Biochemist: The target is O-acetyl-ADP-ribose deacetylase from Clostridium, and the binder is a 69-residue minibinder.
Target sequence: MEYLIVNEDITTVKVDVIVNESNGVGYMGGILGKKFKLRGTTQSIQYATRGSVEREAERICKSRRRRKKHLPGCRFGYNPGEIFVTNAGNLEAKYIIHAVTVRLPGMHSNINIVKKLIPKIISKAYELDVNSIAVPLIGIQSGRIPKDEVIMFYKEFFRCVRCVHVVIVDRF
Starting binder sequence: MSLSSSDLEAAAVAIENYLKEKQLEKAAKIIANMSGKDFAKVLEKLEKKLDKESLEKRLKKLDEYLEKQ
Both the structures and the outcomes we discuss are computed; no experiment has tested any of these effects. The first step pairs Ile31Ala + Asp63Glu. In the binder's helix 2, Ile31 packs against target Phe76 and Leu104. In helix 4, Asp63 forms a salt bridge with target Arg103 and touches target Met107. Is the Ile31Ala + Asp63Glu variant predicted to bind the target more strongly?

Structural biologist: No, it is predicted to bind more weakly, so the starting design remains the baseline, meaning the best design so far. Ala31 still meets target Phe76 but loses Leu104, while Glu63 keeps the salt bridge and loses Met107. A likely reason is that alanine's small side chain leaves less hydrophobic contact, though the pair doesn't separate the two effects.

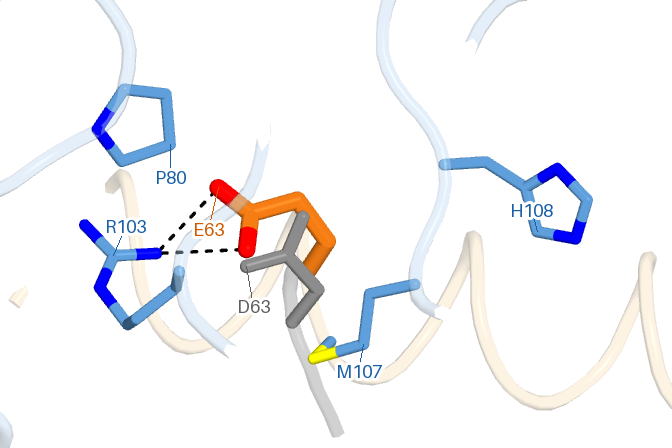
Asp63Glu in close-up, with the old side chain gray, the new one orange, and target residues including Arg103 and Met107 blue. The close-ups each come from a single predicted structure, whose polar contacts are dashed; the text counts only contacts that most of the models share.

Biochemist: Next come Lys37Ala + Leu62Ile. Lys37, in helix 3, lies against target Tyr27, and Leu62, in helix 4, against target Met107. Does this pair reduce the binder's affinity for the target?

Structural biologist: Yes, the predicted affinity falls sharply, and the baseline is unchanged. The model doesn't settle on a reliable placement for this variant, so there are no new contacts to interpret. Alanine does give up most of lysine's reach towards Tyr27, but blame can't be divided between the two mutations.

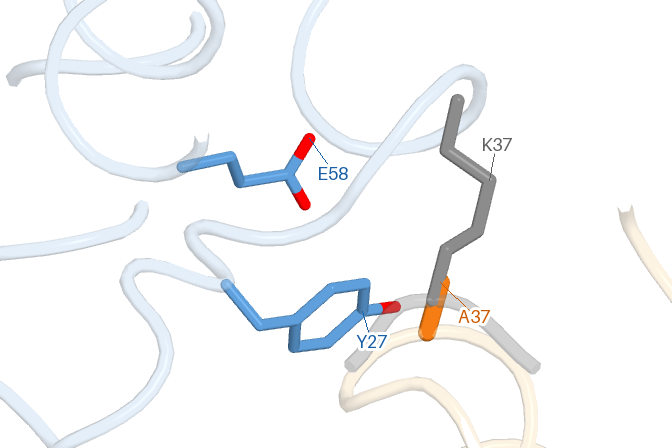
Lys37Ala in close-up, with target residues Tyr27 and Glu58.

Biochemist: Now Ala32Glu + Lys37Glu, again on the starting design. Ala32, in helix 2, makes a backbone hydrogen bond to target Arg65 and touches target Phe76. Lys37 is the residue resting on Tyr27. What happens to binding if we go with both?

Structural biologist: It improves, according to the prediction, and this variant becomes the baseline. Glu32 keeps both earlier contacts and adds a salt bridge with target Arg75. Glu37 still packs on Tyr27. Elsewhere, the backbone of binder Leu66 now hydrogen-bonds with the backbone of target Gly73. The new pairing of opposite charges at position 32 plausibly helps, but Lys37Glu came with it and may share the credit.

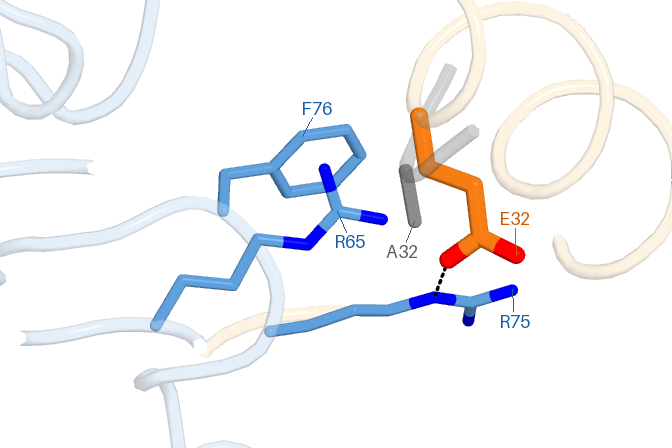
Ala32Glu in close-up, with target residues Arg65, Arg75 and Phe76.

Biochemist: On that new baseline, take Asn33Asp + Leu66Ile. Asn33, in helix 2, has no steady contact with the target. Leu66, near the end of helix 4, packs on target Phe76 and Arg103 besides its backbone bond to Gly73. If both mutations were made, would binding to the target suffer?

Structural biologist: Yes, binding is predicted to suffer, and the baseline stays. The contacts don't show why: Ile66 keeps everything Leu66 had and also touches target Gly73 and Arg75, while Asp33 only grazes target Arg65.

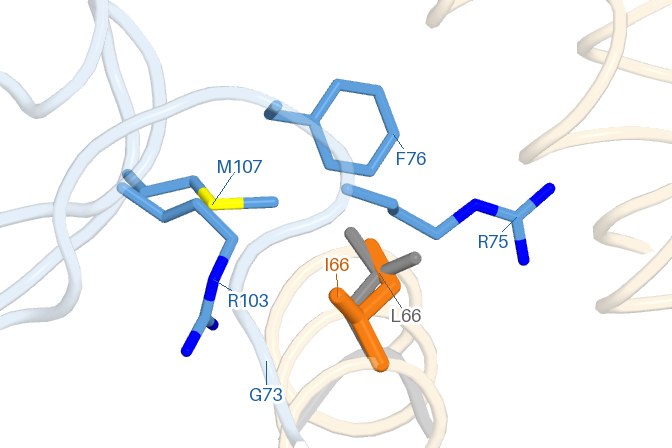
Leu66Ile, modelled alongside Asn33Asp, with target residues Gly73, Arg75, Phe76, Arg103 and Met107.

Biochemist: The same Leu66Ile can be paired with Glu56Gln instead. Glu56, in helix 4, packs on target His108 and forms a salt bridge with target Arg144. With respect to the target, would you kindly let me know whether the Glu56Gln + Leu66Ile variant is predicted to be an improvement on the baseline?

Structural biologist: No, the two are predicted to be roughly equal, so the baseline is kept. Gln56 gives up the salt bridge but hydrogen-bonds through its side chain to the backbone of target Gly106, and it still packs on His108. That exchange may balance out. Ile66 keeps the contacts of Leu66, so isoleucine looks tolerable there, unless Glu56Gln is masking a cost.

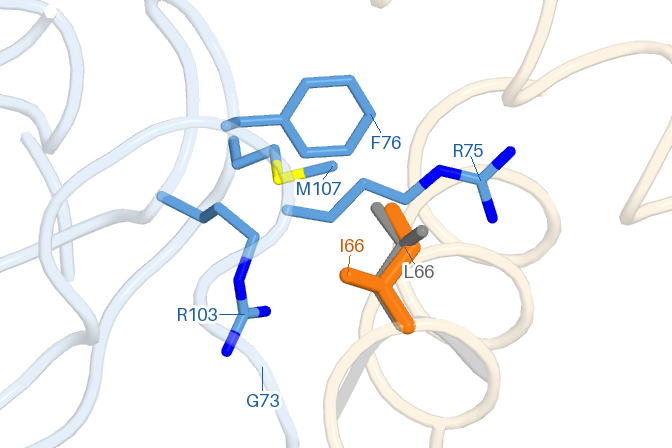
Leu66Ile, modelled alongside Glu56Gln, with target residues Gly73, Arg75, Phe76, Arg103 and Met107.

Biochemist: Then Gly36Glu + Asp63Asn. Gly36, at the start of helix 3, only brushes target Val25 and Tyr27. Asp63 holds target Arg103 by a salt bridge and a backbone hydrogen bond, and packs on Met107. For this variant, indicate the direction of any change in binding to the target.

Structural biologist: Downward, and by a large margin in the prediction; the baseline stands. Asn63 keeps a hydrogen bond to Arg103 but has no charge with which to form a salt bridge. Glu36 packs on Val25 and Tyr27, yet sits close to target Glu58, which is also negative. Lost charge pairing and new repulsion could both contribute, and this step can't weigh them.

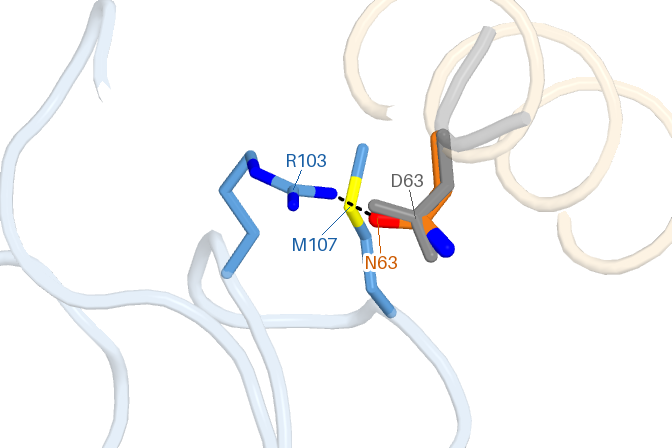
Asp63Asn in close-up, with target residues Arg103 and Met107.

Biochemist: Consider Glu32Asp + Leu66His. Glu32 carries the salt bridge to target Arg75, and Leu66 the packing on Phe76 and Arg103. Is this variant predicted to bind the target more strongly?

Structural biologist: No, it is predicted to bind far more weakly, and the baseline doesn't move. No trustworthy arrangement emerges from the model, so new contacts can't be read. One plausible factor is that histidine is more polar than leucine and suits the greasy surface of Phe76 less well. Aspartate is also shorter than glutamate, so position 32 could matter too.

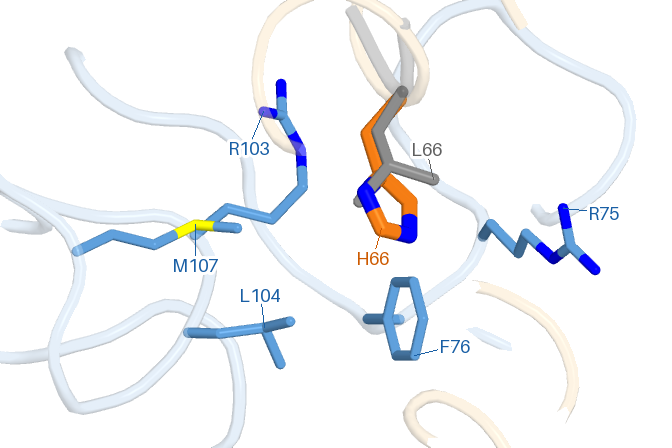
Leu66His laid onto the earlier design's pose, with target residues Arg75, Phe76, Arg103, Leu104 and Met107.

Biochemist: What about Glu37Ile + Asp63Leu? Glu37 packs on target Tyr27, and Asp63 grips Arg103. Does the pair reduce the binder's affinity for the target?

Structural biologist: Yes, the model predicts a large reduction, leaving the baseline in place. Again the variant has no dependable pose. Leucine can't form a salt bridge with Arg103, which is a reasonable suspect, but Glu37Ile changed at the same time.

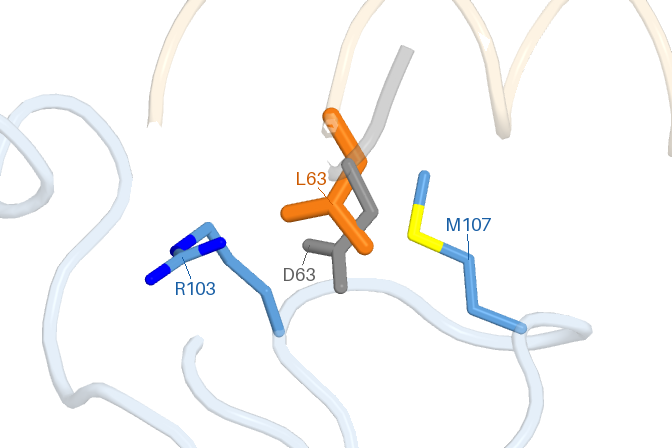
Asp63Leu in close-up, with target residues Arg103 and Met107.

Biochemist: Glu37Ile can also be joined to Leu59Gln. Leu59, in helix 4, makes only light contact with target Gly106 and Met107. What happens to binding if we go with Glu37Ile + Leu59Gln?

Structural biologist: Binding gets much weaker in the prediction, so the baseline carries on. The model is unsure where this variant sits, and the cause stays open. Glutamine does put a polar group where a hydrophobic one was, but Leu59 had little contact to lose.

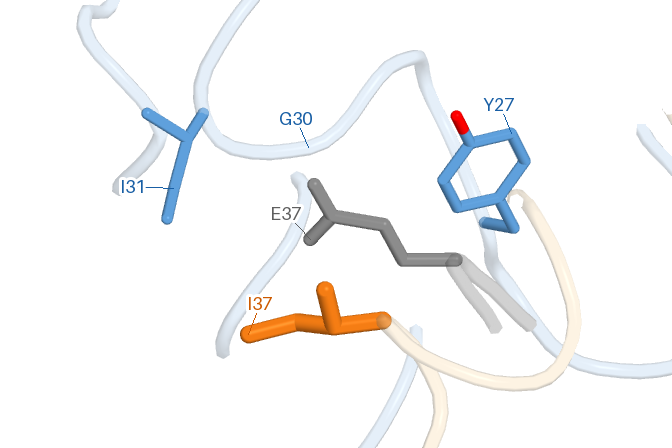
Glu37Ile laid onto the earlier design's pose, with target residues Tyr27, Gly30 and Ile31.

Biochemist: One more pairing for that mutation: Glu37Ile + Glu67Gln. Glu67, in helix 4, forms a salt bridge with target Arg103. If this were made, would binding to the target suffer?

Structural biologist: Yes, it is expected to suffer, though less drastically than in the previous step, and the baseline remains. This time the pose is readable. Ile37 still packs on Tyr27, and Gln67 makes a hydrogen bond to Arg103 in place of the salt bridge. Losing a negative charge at each position may matter near a target surface rich in arginine, but the step doesn't say which loss counts.

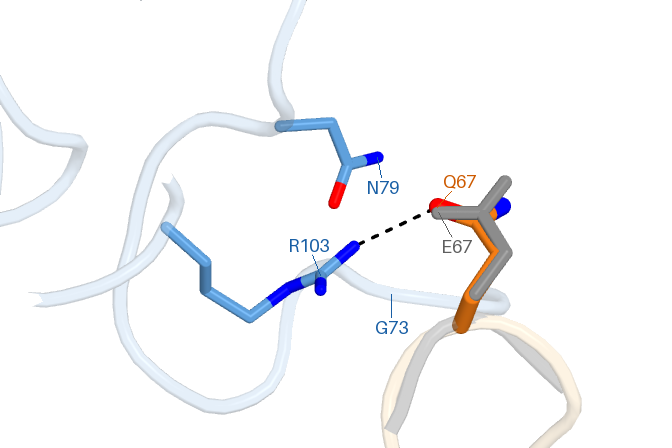
Glu67Gln in close-up, with target residues Gly73, Asn79 and Arg103.

Biochemist: Next, Gly36Trp + Leu66Asp, at the lightly touching Gly36 and the well-packed Leu66. With respect to the target, is this variant predicted to be an improvement on the baseline?

Structural biologist: No, a long step backward by the prediction, and the baseline is retained. No pose can be relied on. Aspartate is charged and can't replace leucine's hydrophobic packing on Phe76, while tryptophan is very bulky beside Val25 and Tyr27. Either could be responsible.

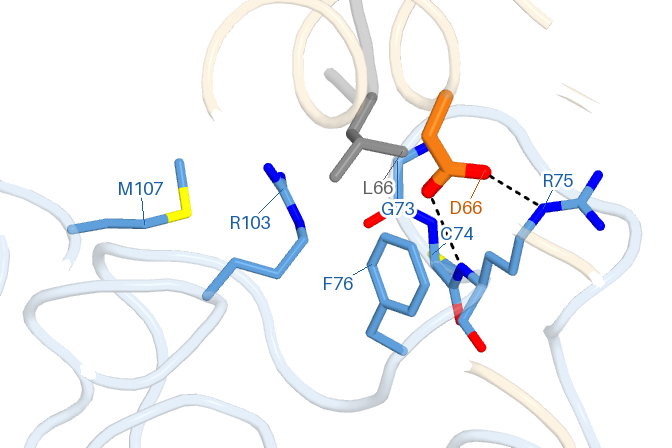
Leu66Asp in close-up, with target residues Gly73, Cys74, Arg75, Phe76, Arg103 and Met107.

Biochemist: Glu56Gln returns, now with Ala28Gly. Ala28, in helix 2, grazes target Arg75 and Phe76; Glu56 has its salt bridge to Arg144. For the Ala28Gly + Glu56Gln variant, indicate the direction of any change in binding.

Structural biologist: No directional change is predicted, and the baseline stays put. Gly28 makes the same light contacts. Gln56 again trades the salt bridge for a hydrogen bond to the Gly106 backbone while still packing on His108, which may be why little is lost.

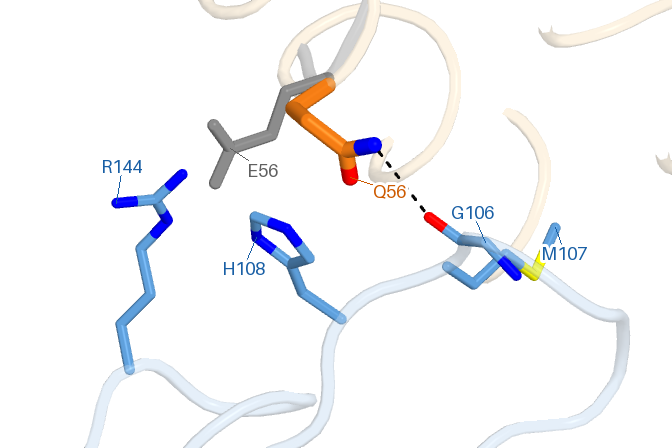
Glu56Gln in close-up, with target residues Gly106, Met107, His108 and Arg144.

Biochemist: Now Ala40Ile + Leu59Met. Ala40, in helix 3, packs on target Tyr27, and Leu59 still touches Gly106 and Met107 only lightly. Is this variant predicted to bind the target more strongly?

Structural biologist: No, it is predicted to bind more weakly, and the baseline holds. Yet the contacts look fuller: Ile40 reaches target Pro105 as well as Tyr27, and Met59 packs on Met107. Perhaps the extra bulk fits poorly, but the listed contacts don't demonstrate it.

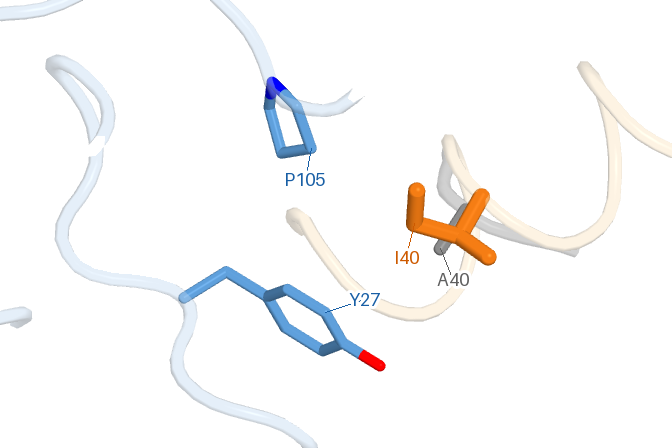
Ala40Ile in close-up, with target residues Tyr27 and Pro105.

Biochemist: Then Ile31Val + Leu43His. Ile31 packs on Phe76 and Leu104, and Leu43, in helix 3, on Pro105. Does this pair reduce the binder's affinity for the target?

Structural biologist: Yes, a reduction is predicted, and the baseline is unchanged. Val31 keeps Phe76 but loses Leu104, as Ala31 did. His43 leaves Pro105, packs on Gly106 and hydrogen-bonds to its backbone. The smaller side chain at position 31 is a plausible cause, although His43 could contribute.

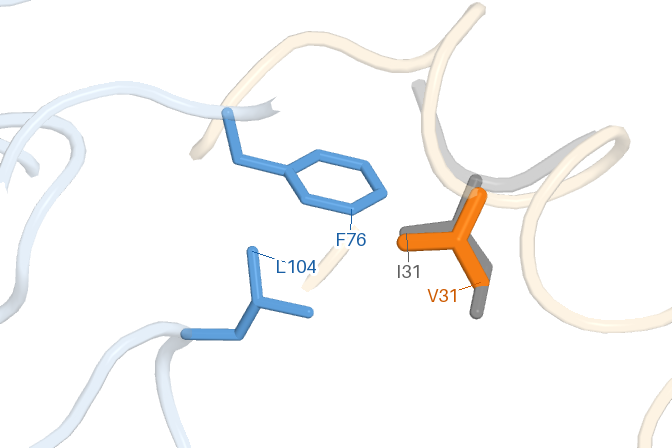
Ile31Val in close-up, with target residues Phe76 and Leu104.

Biochemist: Ala28Arg + Phe39Tyr follows. Ala28 grazes Arg75 and Phe76, while Phe39, in helix 3, packs on target Leu104 and Pro105. What happens to binding if we go with it?

Structural biologist: Binding gets far weaker in the prediction, so the baseline stays. Tyr39 keeps its packing and adds a hydrogen bond to the backbone of Pro105. Arg28, however, lies close to target Arg75, and two positive charges should repel. That seems the likelier problem, though the mutations weren't separated.

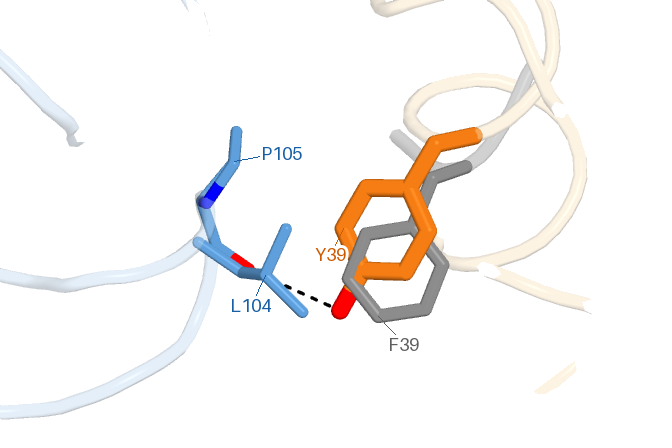
Phe39Tyr in close-up, with target residues Leu104 and Pro105.

Biochemist: Take Leu43His + Glu67Ala. Leu43 packs on Pro105, and Glu67 has its salt bridge to Arg103. If both were made, would binding to the target suffer?

Structural biologist: No, binding is predicted to improve, and this variant becomes the baseline. His43 packs on Gly106 and hydrogen-bonds to its backbone. Ala67 loses the salt bridge, but its backbone now bonds with that of target Gly73. Asp63 still holds Arg103, which may soften the loss. The pair's gain can't be assigned to either mutation.

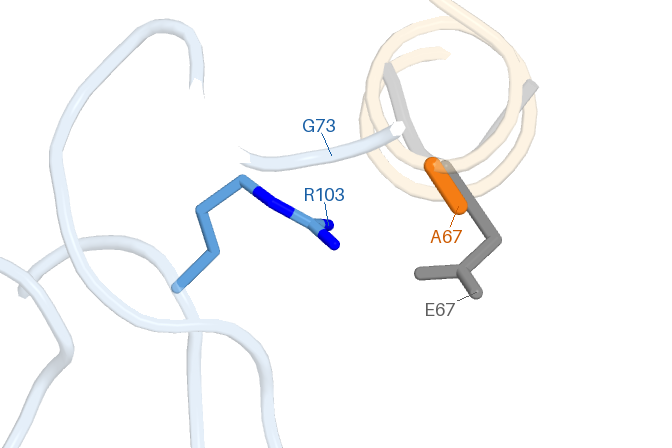
Glu67Ala in close-up, with target residues Gly73 and Arg103.

Biochemist: Which design is the overall best, and how does it differ from the start?

Structural biologist: It is this last variant, predicted to bind better than the start and carrying Ala32Glu, Lys37Glu, Leu43His and Glu67Ala.
Final binder sequence: MSLSSSDLEAAAVAIENYLKEKQLEKAAKIIENMSGEDFAKVHEKLEKKLDKESLEKRLKKLDEYLAKQ

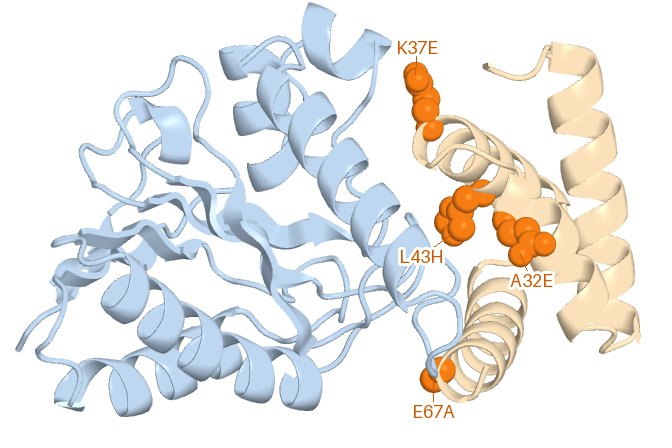
The whole final complex, with the target pale blue, the binder pale orange, and the side chains that differ from the start as orange spheres.

Biochemist: So what does this target want from a binder?

Structural biologist: The predictions favor acidic side chains facing its arginines: Glu25 and Glu32 at Arg75, and Asp63 at Arg103. Glu56 pairs with Arg144, but glutamine there came out even twice. Between these charges, hydrophobic side chains should cover Phe76, Leu104, Pro105 and Met107, the work of binder Ile31, Phe39, Leu62 and Leu66. Ile31 looks best left large, since both shorter replacements lost Leu104 in weaker variants. At 66, isoleucine may pass, while histidine and aspartate appeared only in variants that fared very badly.

Biochemist: And what should be avoided?

Structural biologist: Positive charge near Arg75, negative charge near Glu58, and bulk at positions 36 and 40, where Gly and Ala sit in the best design. Glu37 is best kept, as isoleucine there accompanied a loss in all three pairings. His43 and Ala67 are favored together, but His43 also appeared in a weaker variant, so its own value is unsettled. Since every mutation was tested in a pair, these remain leanings, not proofs.